# Nanobody mutations against a Xanthomonadaceae DUF4926 protein

The target is a DUF4926 domain-containing protein from Xanthomonadaceae.

Target sequence: MSAIRELDVVRVISLEGMRCGLEERYARAPRIGDIAAVVMLLRAPKHADGYLCECVAEDGATCWLATFPRGSIEAVVATP

Starting nanobody, numbered sequentially like the target: QVQLVESGGGLVQAGDSLRVSCAGSGFTDSTFMMGWFRQAPGKEREFVASILITGTTDYADSVRGRFTISRDNAESMMYLQMNSLKPEDTAVYYCAAWTPQVDDSGWYERLDYWGQGTQVTVSS

The two are predicted to dock like this:
């Protein structure tokens, strides 16, 4: 699997291992197929990498903010 | 360890503007969102505004169009510009910070840090 970095655009391909602590603040939970940007790459000793992702609606509002393991997302060919 | 200290509260008249500030210390690169909450006497604390590290903002409906949140990452400061203040804006205003945390089930976001609050009072 190729490396995913901050500011990359990703597609959600699984909800396994996904966590969303701010669910009540946002309109909906993540769904498979959603497109999101990686806001922050999360690393700690003895833990797998995590990816904090933001999904933004067309009007600029945040749909959701959630964390994913590497296996639950895939890189999308660049969209600014 | 993150510490948050609010300042800039005070007594103002309805229609006035006021800017409250939140100074952070001990910030790590992992603080991904900051925000403001407020609590009026006899009421539950309520969300006011938030700003992601990317600059994306969100506001409670009751303040949208009147309040503006901003952050200065270089100075570790966050601000809330409050315009067209109303008596119902009277409250203690708290800044807050969210950080990522990890446990055996993986990474998650958590609201970890609060300031002590600053009083804003808007008289008629």
């Amino acid at each position: 699997m190729s490396a995913i970095r901050e500011l990359d655009v990703v597609r959600v391909i699984s909800l396994e291992g996904m966590r969303c602590g701010l669910e009540e603040r946002y309109a909906r939970a993540p769904r498979i197929g959603d497109i999101a940007a990686v806001v922050m790459l999360l690393r700690a000793p003895k833990h797998a990498d995590g990816y904090l992702c933001e999904c933004v609606a067309e009007d600029g509002a945040t749909c959701w903010l959630a964390t994913f393991p590497r296996g639950s997302i895939e890189a999308v060919v660049a969209t600014p | 360890q993150v510490q948050l200290v609010e300042s800039g509260g005070g007594l103002v008249q309805a229609g006035d503007s006021l800017r409250v500030s939140c100074a952070g210390s001990g910030f790590t690169d992992s603080t991904f969102m900051m925000g403001w909450f407020r609590q009026a006497p006899g009421k539950e604390r309520e969300f006011v505004a938030s700003i992601l590290i990317t600059g994306t903002t969100d506001y409670a409906d009751s303040v949208r169009g009147r309040f503006t949140i901003s952050r200065d990452n270089a100075e570790s400061m966050m601000y809330l510009q409050m315009n067209s203040l109303k008596p119902e804006d009277t409250a203690v205003y708290y800044c807050a910070a969210w950080t990522p945390q990890v446990d055996d089930s993986g990474w998650y976001e958590r609201l970890d840090y609060w300031g002590q609050g600053t009083q804003v009072t808007v008289s008629s």

All structures here were computed rather than measured, so read every effect on binding as a prediction.

## 1. S30T, G106R and Y108N

The calculation strongly disfavored this mutant. In the starting binder, Ser30 in CDR1 grazed target Met40, while in CDR3 the Gly106 backbone hydrogen-bonded to target Arg19 and Tyr108 lay against that arginine. The mutant could not be placed reliably. Putting another positive charge near Arg19 may have hurt, but no mutation was tested alone.

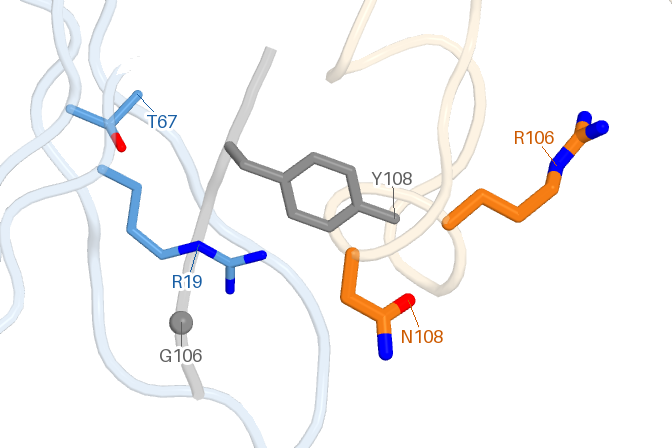
Y108N and G106R, laid onto the earlier pose near target Arg19 and Thr67, with old side chains gray, new ones orange and target residues blue. Dashes in these pictures mark polar contacts in a single prediction; only those that persist from model to model count as bonds in the text.

## 2. S105E

S105E was neither favored nor disfavored, and the starting design stayed. Serine and glutamate at this CDR3 position both only brushed target Arg19. Opposite charges can attract, but no salt bridge formed.

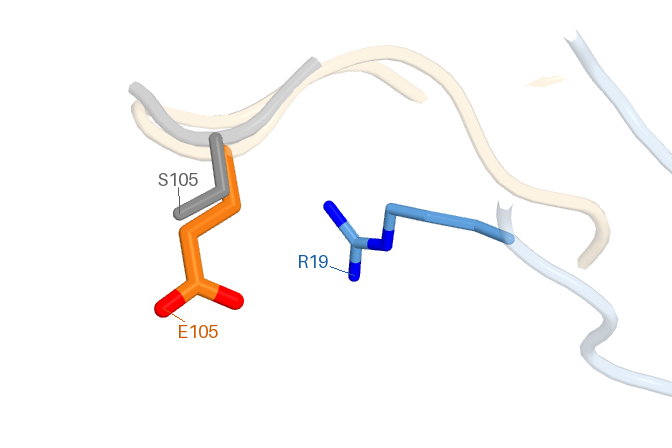
S105E beside target Arg19.

## 3. T57L

The calculation favored T57L, which became the best design so far. Neither threonine nor leucine at this CDR2 position made steady contact with the target, so the contacts leave the gain unexplained.

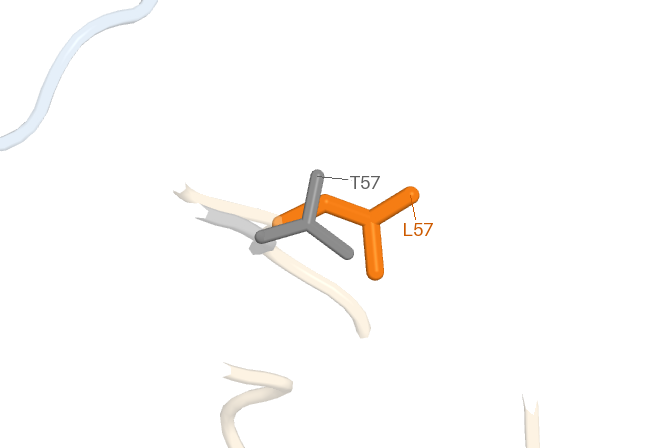
T57L, with no target residue close enough to draw.

## 4. D103S

This mutation was strongly disfavored. Asp103 in the binder's CDR3 had formed a salt bridge with target Arg19, whereas the neutral serine only skimmed target His47. Binder Gly106 also lost its hydrogen bond to Arg19, and binder Glu109 its packing with target Thr67. The salt bridge may therefore help hold the surrounding loop in place.

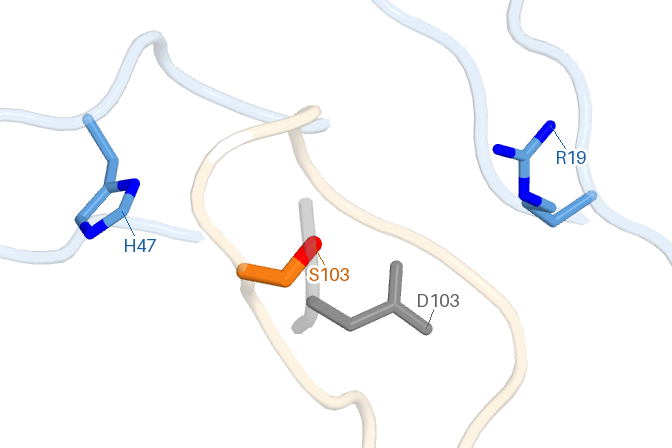
D103S with target Arg19 and His47.

## 5. D29F, M33V and E109T

Together, these mutations were disfavored. In CDR1, Phe29 lost aspartate's faint contact with target Met40, and Val33 packed against target Leu65, one of several residues methionine had grazed. In CDR3, Glu109 had hydrogen-bonded to the backbone of target Gly21 and Ala66; threonine lost those bonds and kept only the packing with target Leu52.

Despite new CDR2 contacts, binder Phe32 lost its packing with target Leu52 and Leu65, and binder Ser50 its hydrogen bond to target Arg25. No single mutation could be blamed.

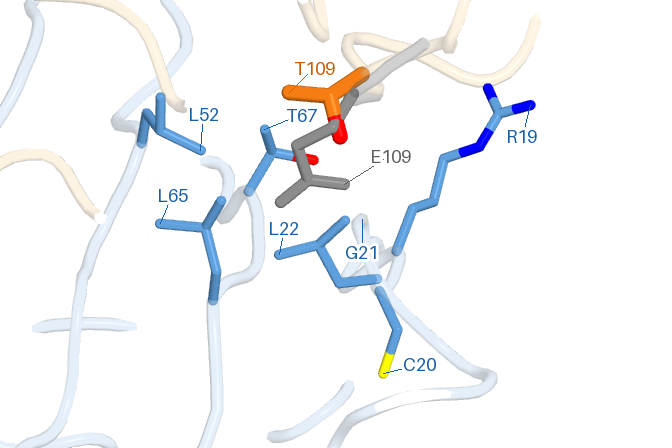
E109T among target Arg19, Cys20, Gly21, Leu22, Leu52, Leu65 and Thr67.

## 6. D103Y

The calculation came out strongly against D103Y. With a bulky, neutral ring replacing the aspartate that had paired with target Arg19, no dependable binding arrangement emerged. Since small serine also fared badly, the missing charge was a likelier common cause than size.

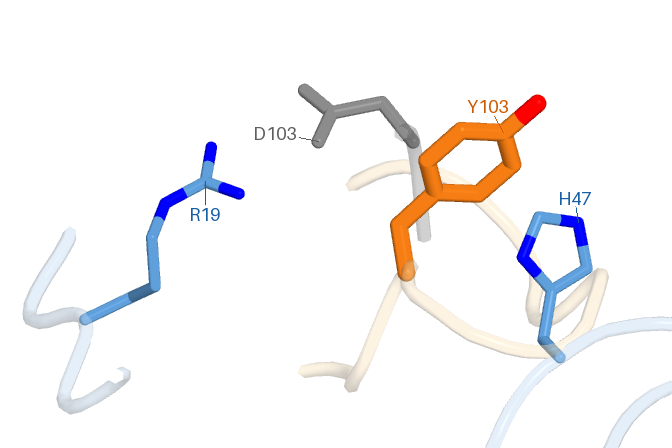
D103Y laid onto the earlier pose, near target Arg19 and His47.

## 7. E109P

E109P was favored and joined T57L in the best design so far. Proline gave up glutamate's hydrogen bonds to the target backbone but still rested against target Leu22 and Thr67, and binder Pro100 gained contact with target Met40. A nonpolar side chain may suit this partly hydrophobic patch, and proline may also restrain CDR3.

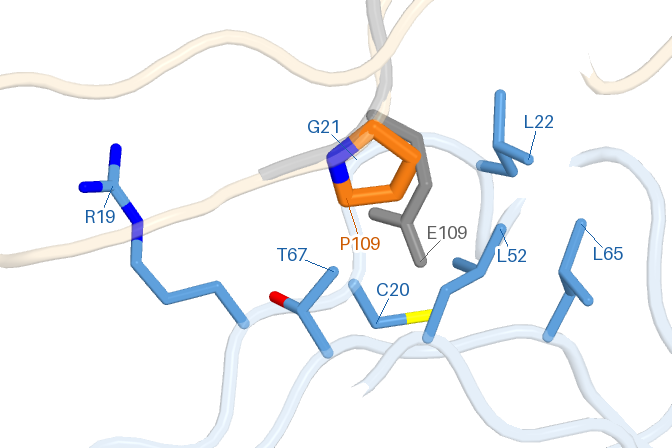
E109P among target Arg19, Cys20, Gly21, Leu22, Leu52, Leu65 and Thr67.

## 8. W98E

The calculation showed no preference for W98E, so it was not kept. This CDR3 mutation traded tryptophan's packing against target Leu22 for a salt bridge with Arg25, on a target helix. Binder Ser50 and Asp58 lost their bonds to that arginine, and Asp58 instead hydrogen-bonded to target Thr62. Arg25 had changed partners, so gains and losses apparently canceled.

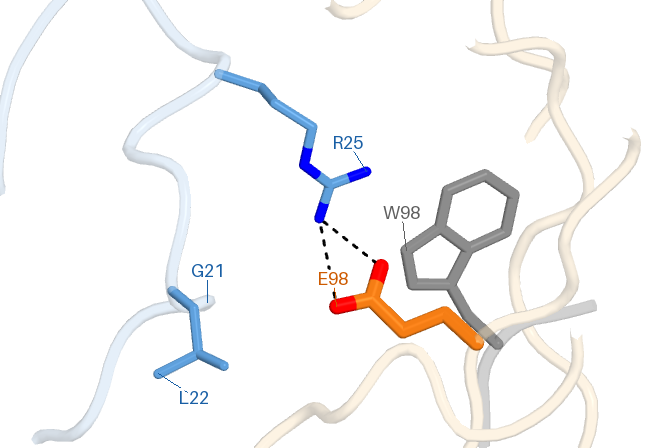
W98E with target Gly21, Leu22 and Arg25.

## 9. T54S, D58N and W98E

This combination was favored, and all three mutations entered the best design so far. Binder Glu98 again paired with target Arg25. In CDR2, Asn58 gave up aspartate's salt bridge to that arginine, instead nestling against target Thr62 and hydrogen-bonding to its side chain and backbone. Ser54 kept threonine's hydrogen bond to target Glu54 but lost the packing with target Val39. In the binder's framework, Phe37 gained contact with target Leu22 and Phe47 with target Glu24.

With Glu98 serving Arg25, a neutral amide at position 58 may have been a better fit than a second acid. However, W98E alone had changed little, and the other two mutations were never separated.

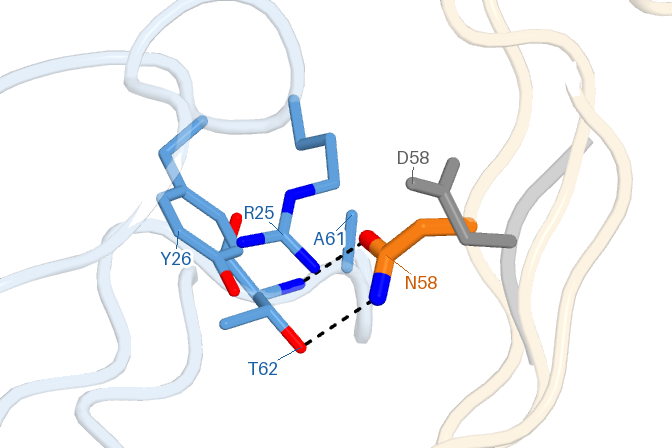
D58N with target Arg25, Tyr26, Ala61 and Thr62.

## 10. I53V, P100Y and S105A

The calculation strongly disfavored this trio. Val53 in CDR2 packed against target Val39 and Met40, where isoleucine had only grazed Met40. In CDR3, Tyr100 kept proline's contact with target Leu42 and exchanged Met40 for target Leu52 and Thr67, while Ala105, like serine, hardly met target Arg19. Binder Phe37 and Phe47 lost their contacts with target Leu22 and Glu24. New packing may have come at the framework's expense, though the responsible mutation was unclear.

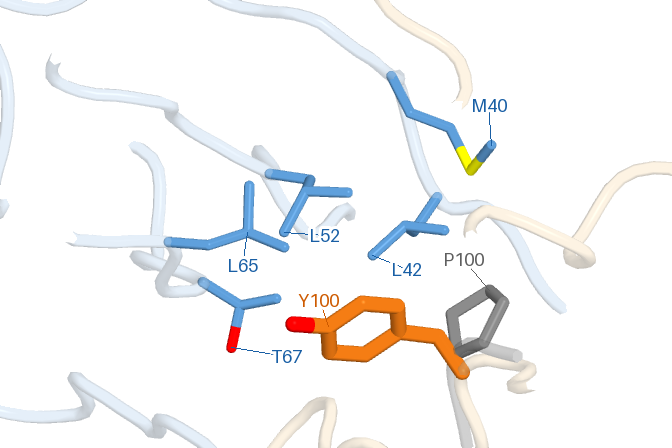
P100Y with target Met40, Leu42, Leu52, Leu65 and Thr67.

## 11. S30D, I53G and Y108S

This mutant was also strongly disfavored. Binder Asp30 pressed more closely than serine against target Met40, Gly53 lost isoleucine's slight contact, and Ser108 still lay against target Arg19. Yet binder Asp103 and Gly106 both lost their bonds to Arg19, and binder Asn58 its packing with target Thr62. Removing two large side chains may have loosened the loops, but the individual effects were not resolved.

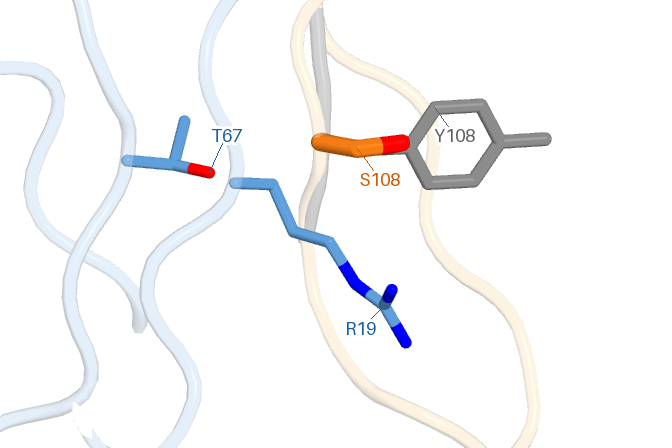
Y108S with target Arg19 and Thr67.

## 12. D29W

D29W was strongly disfavored by the calculation. Aspartate at this CDR1 position had only brushed target Met40, and tryptophan found no steady partner. Elsewhere, binder Phe47 lost its backbone hydrogen bond to target Glu24, and binder Thr56 and Asn58 their packing with target Ala61 and Thr62. These losses suggested an indirect effect, perhaps through loop shape.

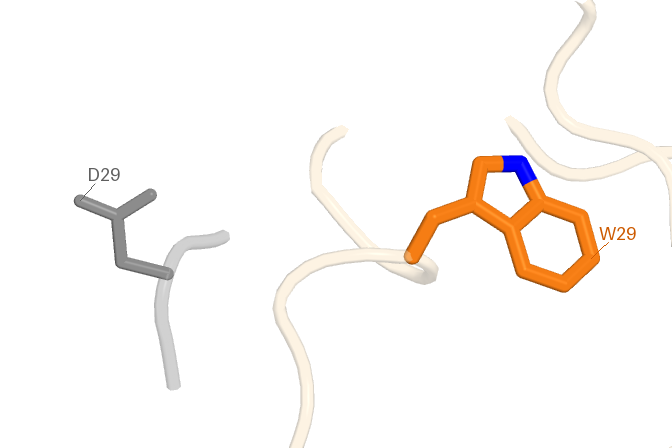
D29W, with the old binder laid onto the new pose and no target residue close enough to draw.

## 13. L52F

The calculation disfavored L52F. The binder's Leu52, in CDR2, had fitted against target Glu54, Thr62 and Leu65. Phenylalanine kept Leu65 and reached target Tyr26 but left the other two, and binder Thr56 lost its packing with target Ala61. The flat ring probably matched this surface less well than branched leucine.

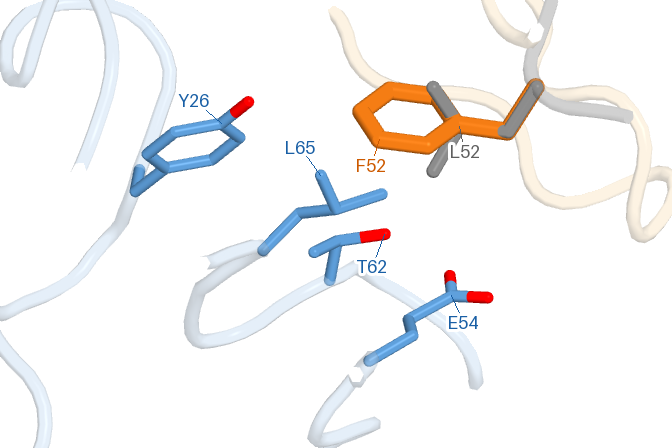
L52F with target Tyr26, Glu54, Thr62 and Leu65.

## 14. E98D

Shortening this CDR3 acid through E98D was disfavored. The salt bridge to target Arg25 survived, but binder Phe37 and Phe47 lost their contacts with target Leu22 and Glu24. Glutamate's extra methylene may let the charges pair while the framework stays seated.

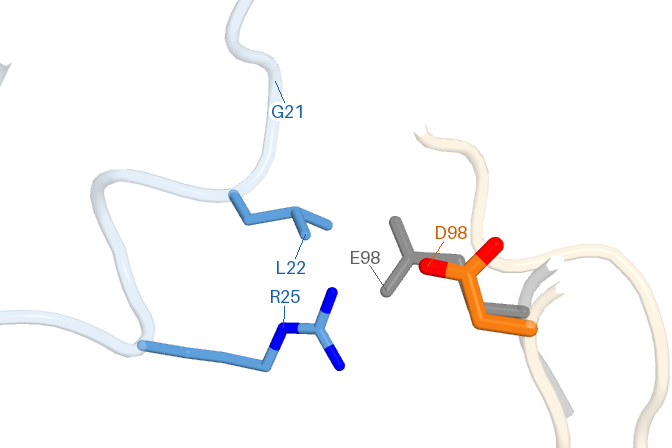
E98D with target Gly21, Leu22 and Arg25.

## 15. Y108W

Y108W was disfavored by the calculation. Tryptophan lay against target Arg19 as tyrosine had, and binder Pro109 gained contact with that arginine too. Both rings can interact well with arginine, and the contacts did not explain the decline.

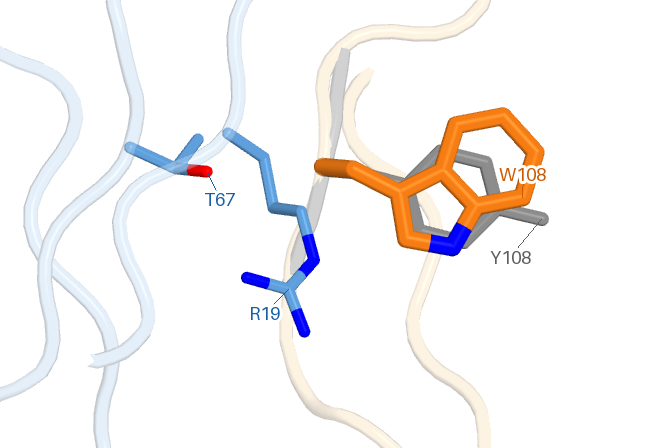
Y108W with target Arg19 and Thr67.

## 16. P109M

The calculation rated P109M about level with the best design so far, and proline stayed. Methionine kept the contact with target Cys20 and traded Thr67 for target Leu52, Leu65 and Ala66, while binder Phe37 and Leu111 lost target Leu22. The tie suggested that nonpolar character mattered here, and that proline's rigidity was not essential.

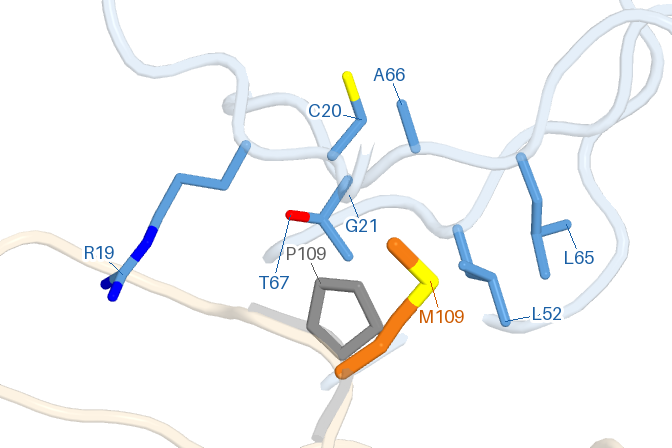
P109M among target Arg19, Cys20, Gly21, Leu52, Leu65, Ala66 and Thr67.

## 17. S105D

S105D was neither favored nor disfavored, so serine remained. Like glutamate earlier, aspartate at this CDR3 position only skimmed target Arg19. Mere proximity to the arginine seemed insufficient to make an acid useful.

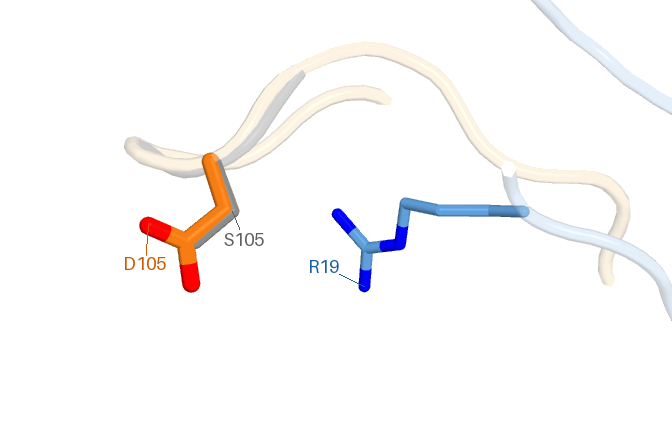
S105D beside target Arg19.

## 18. L57Y

The calculation was indifferent to L57Y, and leucine was retained. Both side chains made only glancing contact with target Ala61, consistent with a tolerant position at the edge of CDR2's interface.

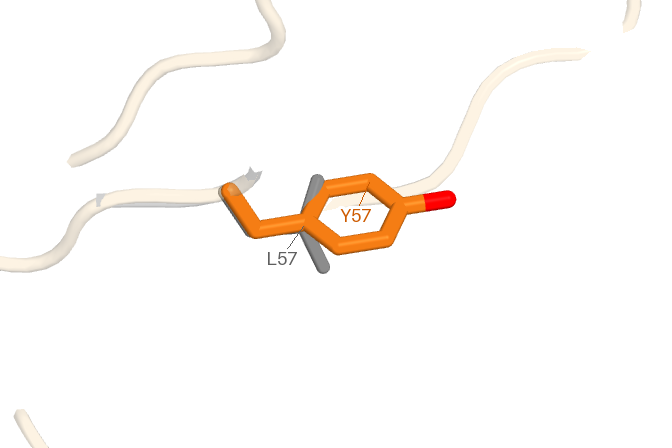
L57Y, with no target residue close enough to draw.

## The final design

The best design overall was mutant 9, carrying T54S, T57L, D58N, W98E and E109P. The calculation strongly favored it over the starting nanobody and modeled its interface with confidence.

Final sequence: QVQLVESGGGLVQAGDSLRVSCAGSGFTDSTFMMGWFRQAPGKEREFVASILISGTLNYADSVRGRFTISRDNAESMMYLQMNSLKPEDTAVYYCAAETPQVDDSGWYPRLDYWGQGTQVTVSS

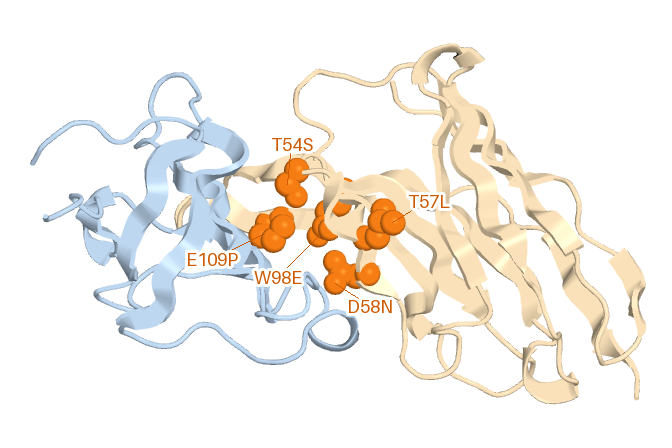
The final complex, with the target pale blue, the binder pale orange and side chains that differ from the start as orange spheres.

## What this target wants from a binder

The predictions favored a well-placed acid for each of two target arginines. Arg19 paired with binder Asp103, supported by the Gly106 backbone and Tyr108. Arg25 paired with binder Glu98, where glutamate did better than aspartate. Glu98 was favored only together with Ser54 and Asn58, small polar residues that hydrogen-bonded to target Glu54 and Thr62.

Around these pairs, the models favored close-fitting nonpolar side chains: binder Leu52 against target Leu65, proline or methionine at binder position 109, and leucine or tyrosine at the peripheral position 57. Binder Phe32, Phe37, Phe47 and Pro100 supplied further packing. Binder Trp107 lay against target Leu42, Arg43, Ala44, Gly50 and Thr67, though its importance was never tested by mutation.

The predictions argued against removing the charge at binder position 103, or introducing phenylalanine at 52 or tryptophan at 29 or 108. An extra acid at 105 brought no benefit. New contacts often came with losses elsewhere, and the favored mutants generally kept the Arg19 anchor and an acidic partner for Arg25 while adjusting the fit around them.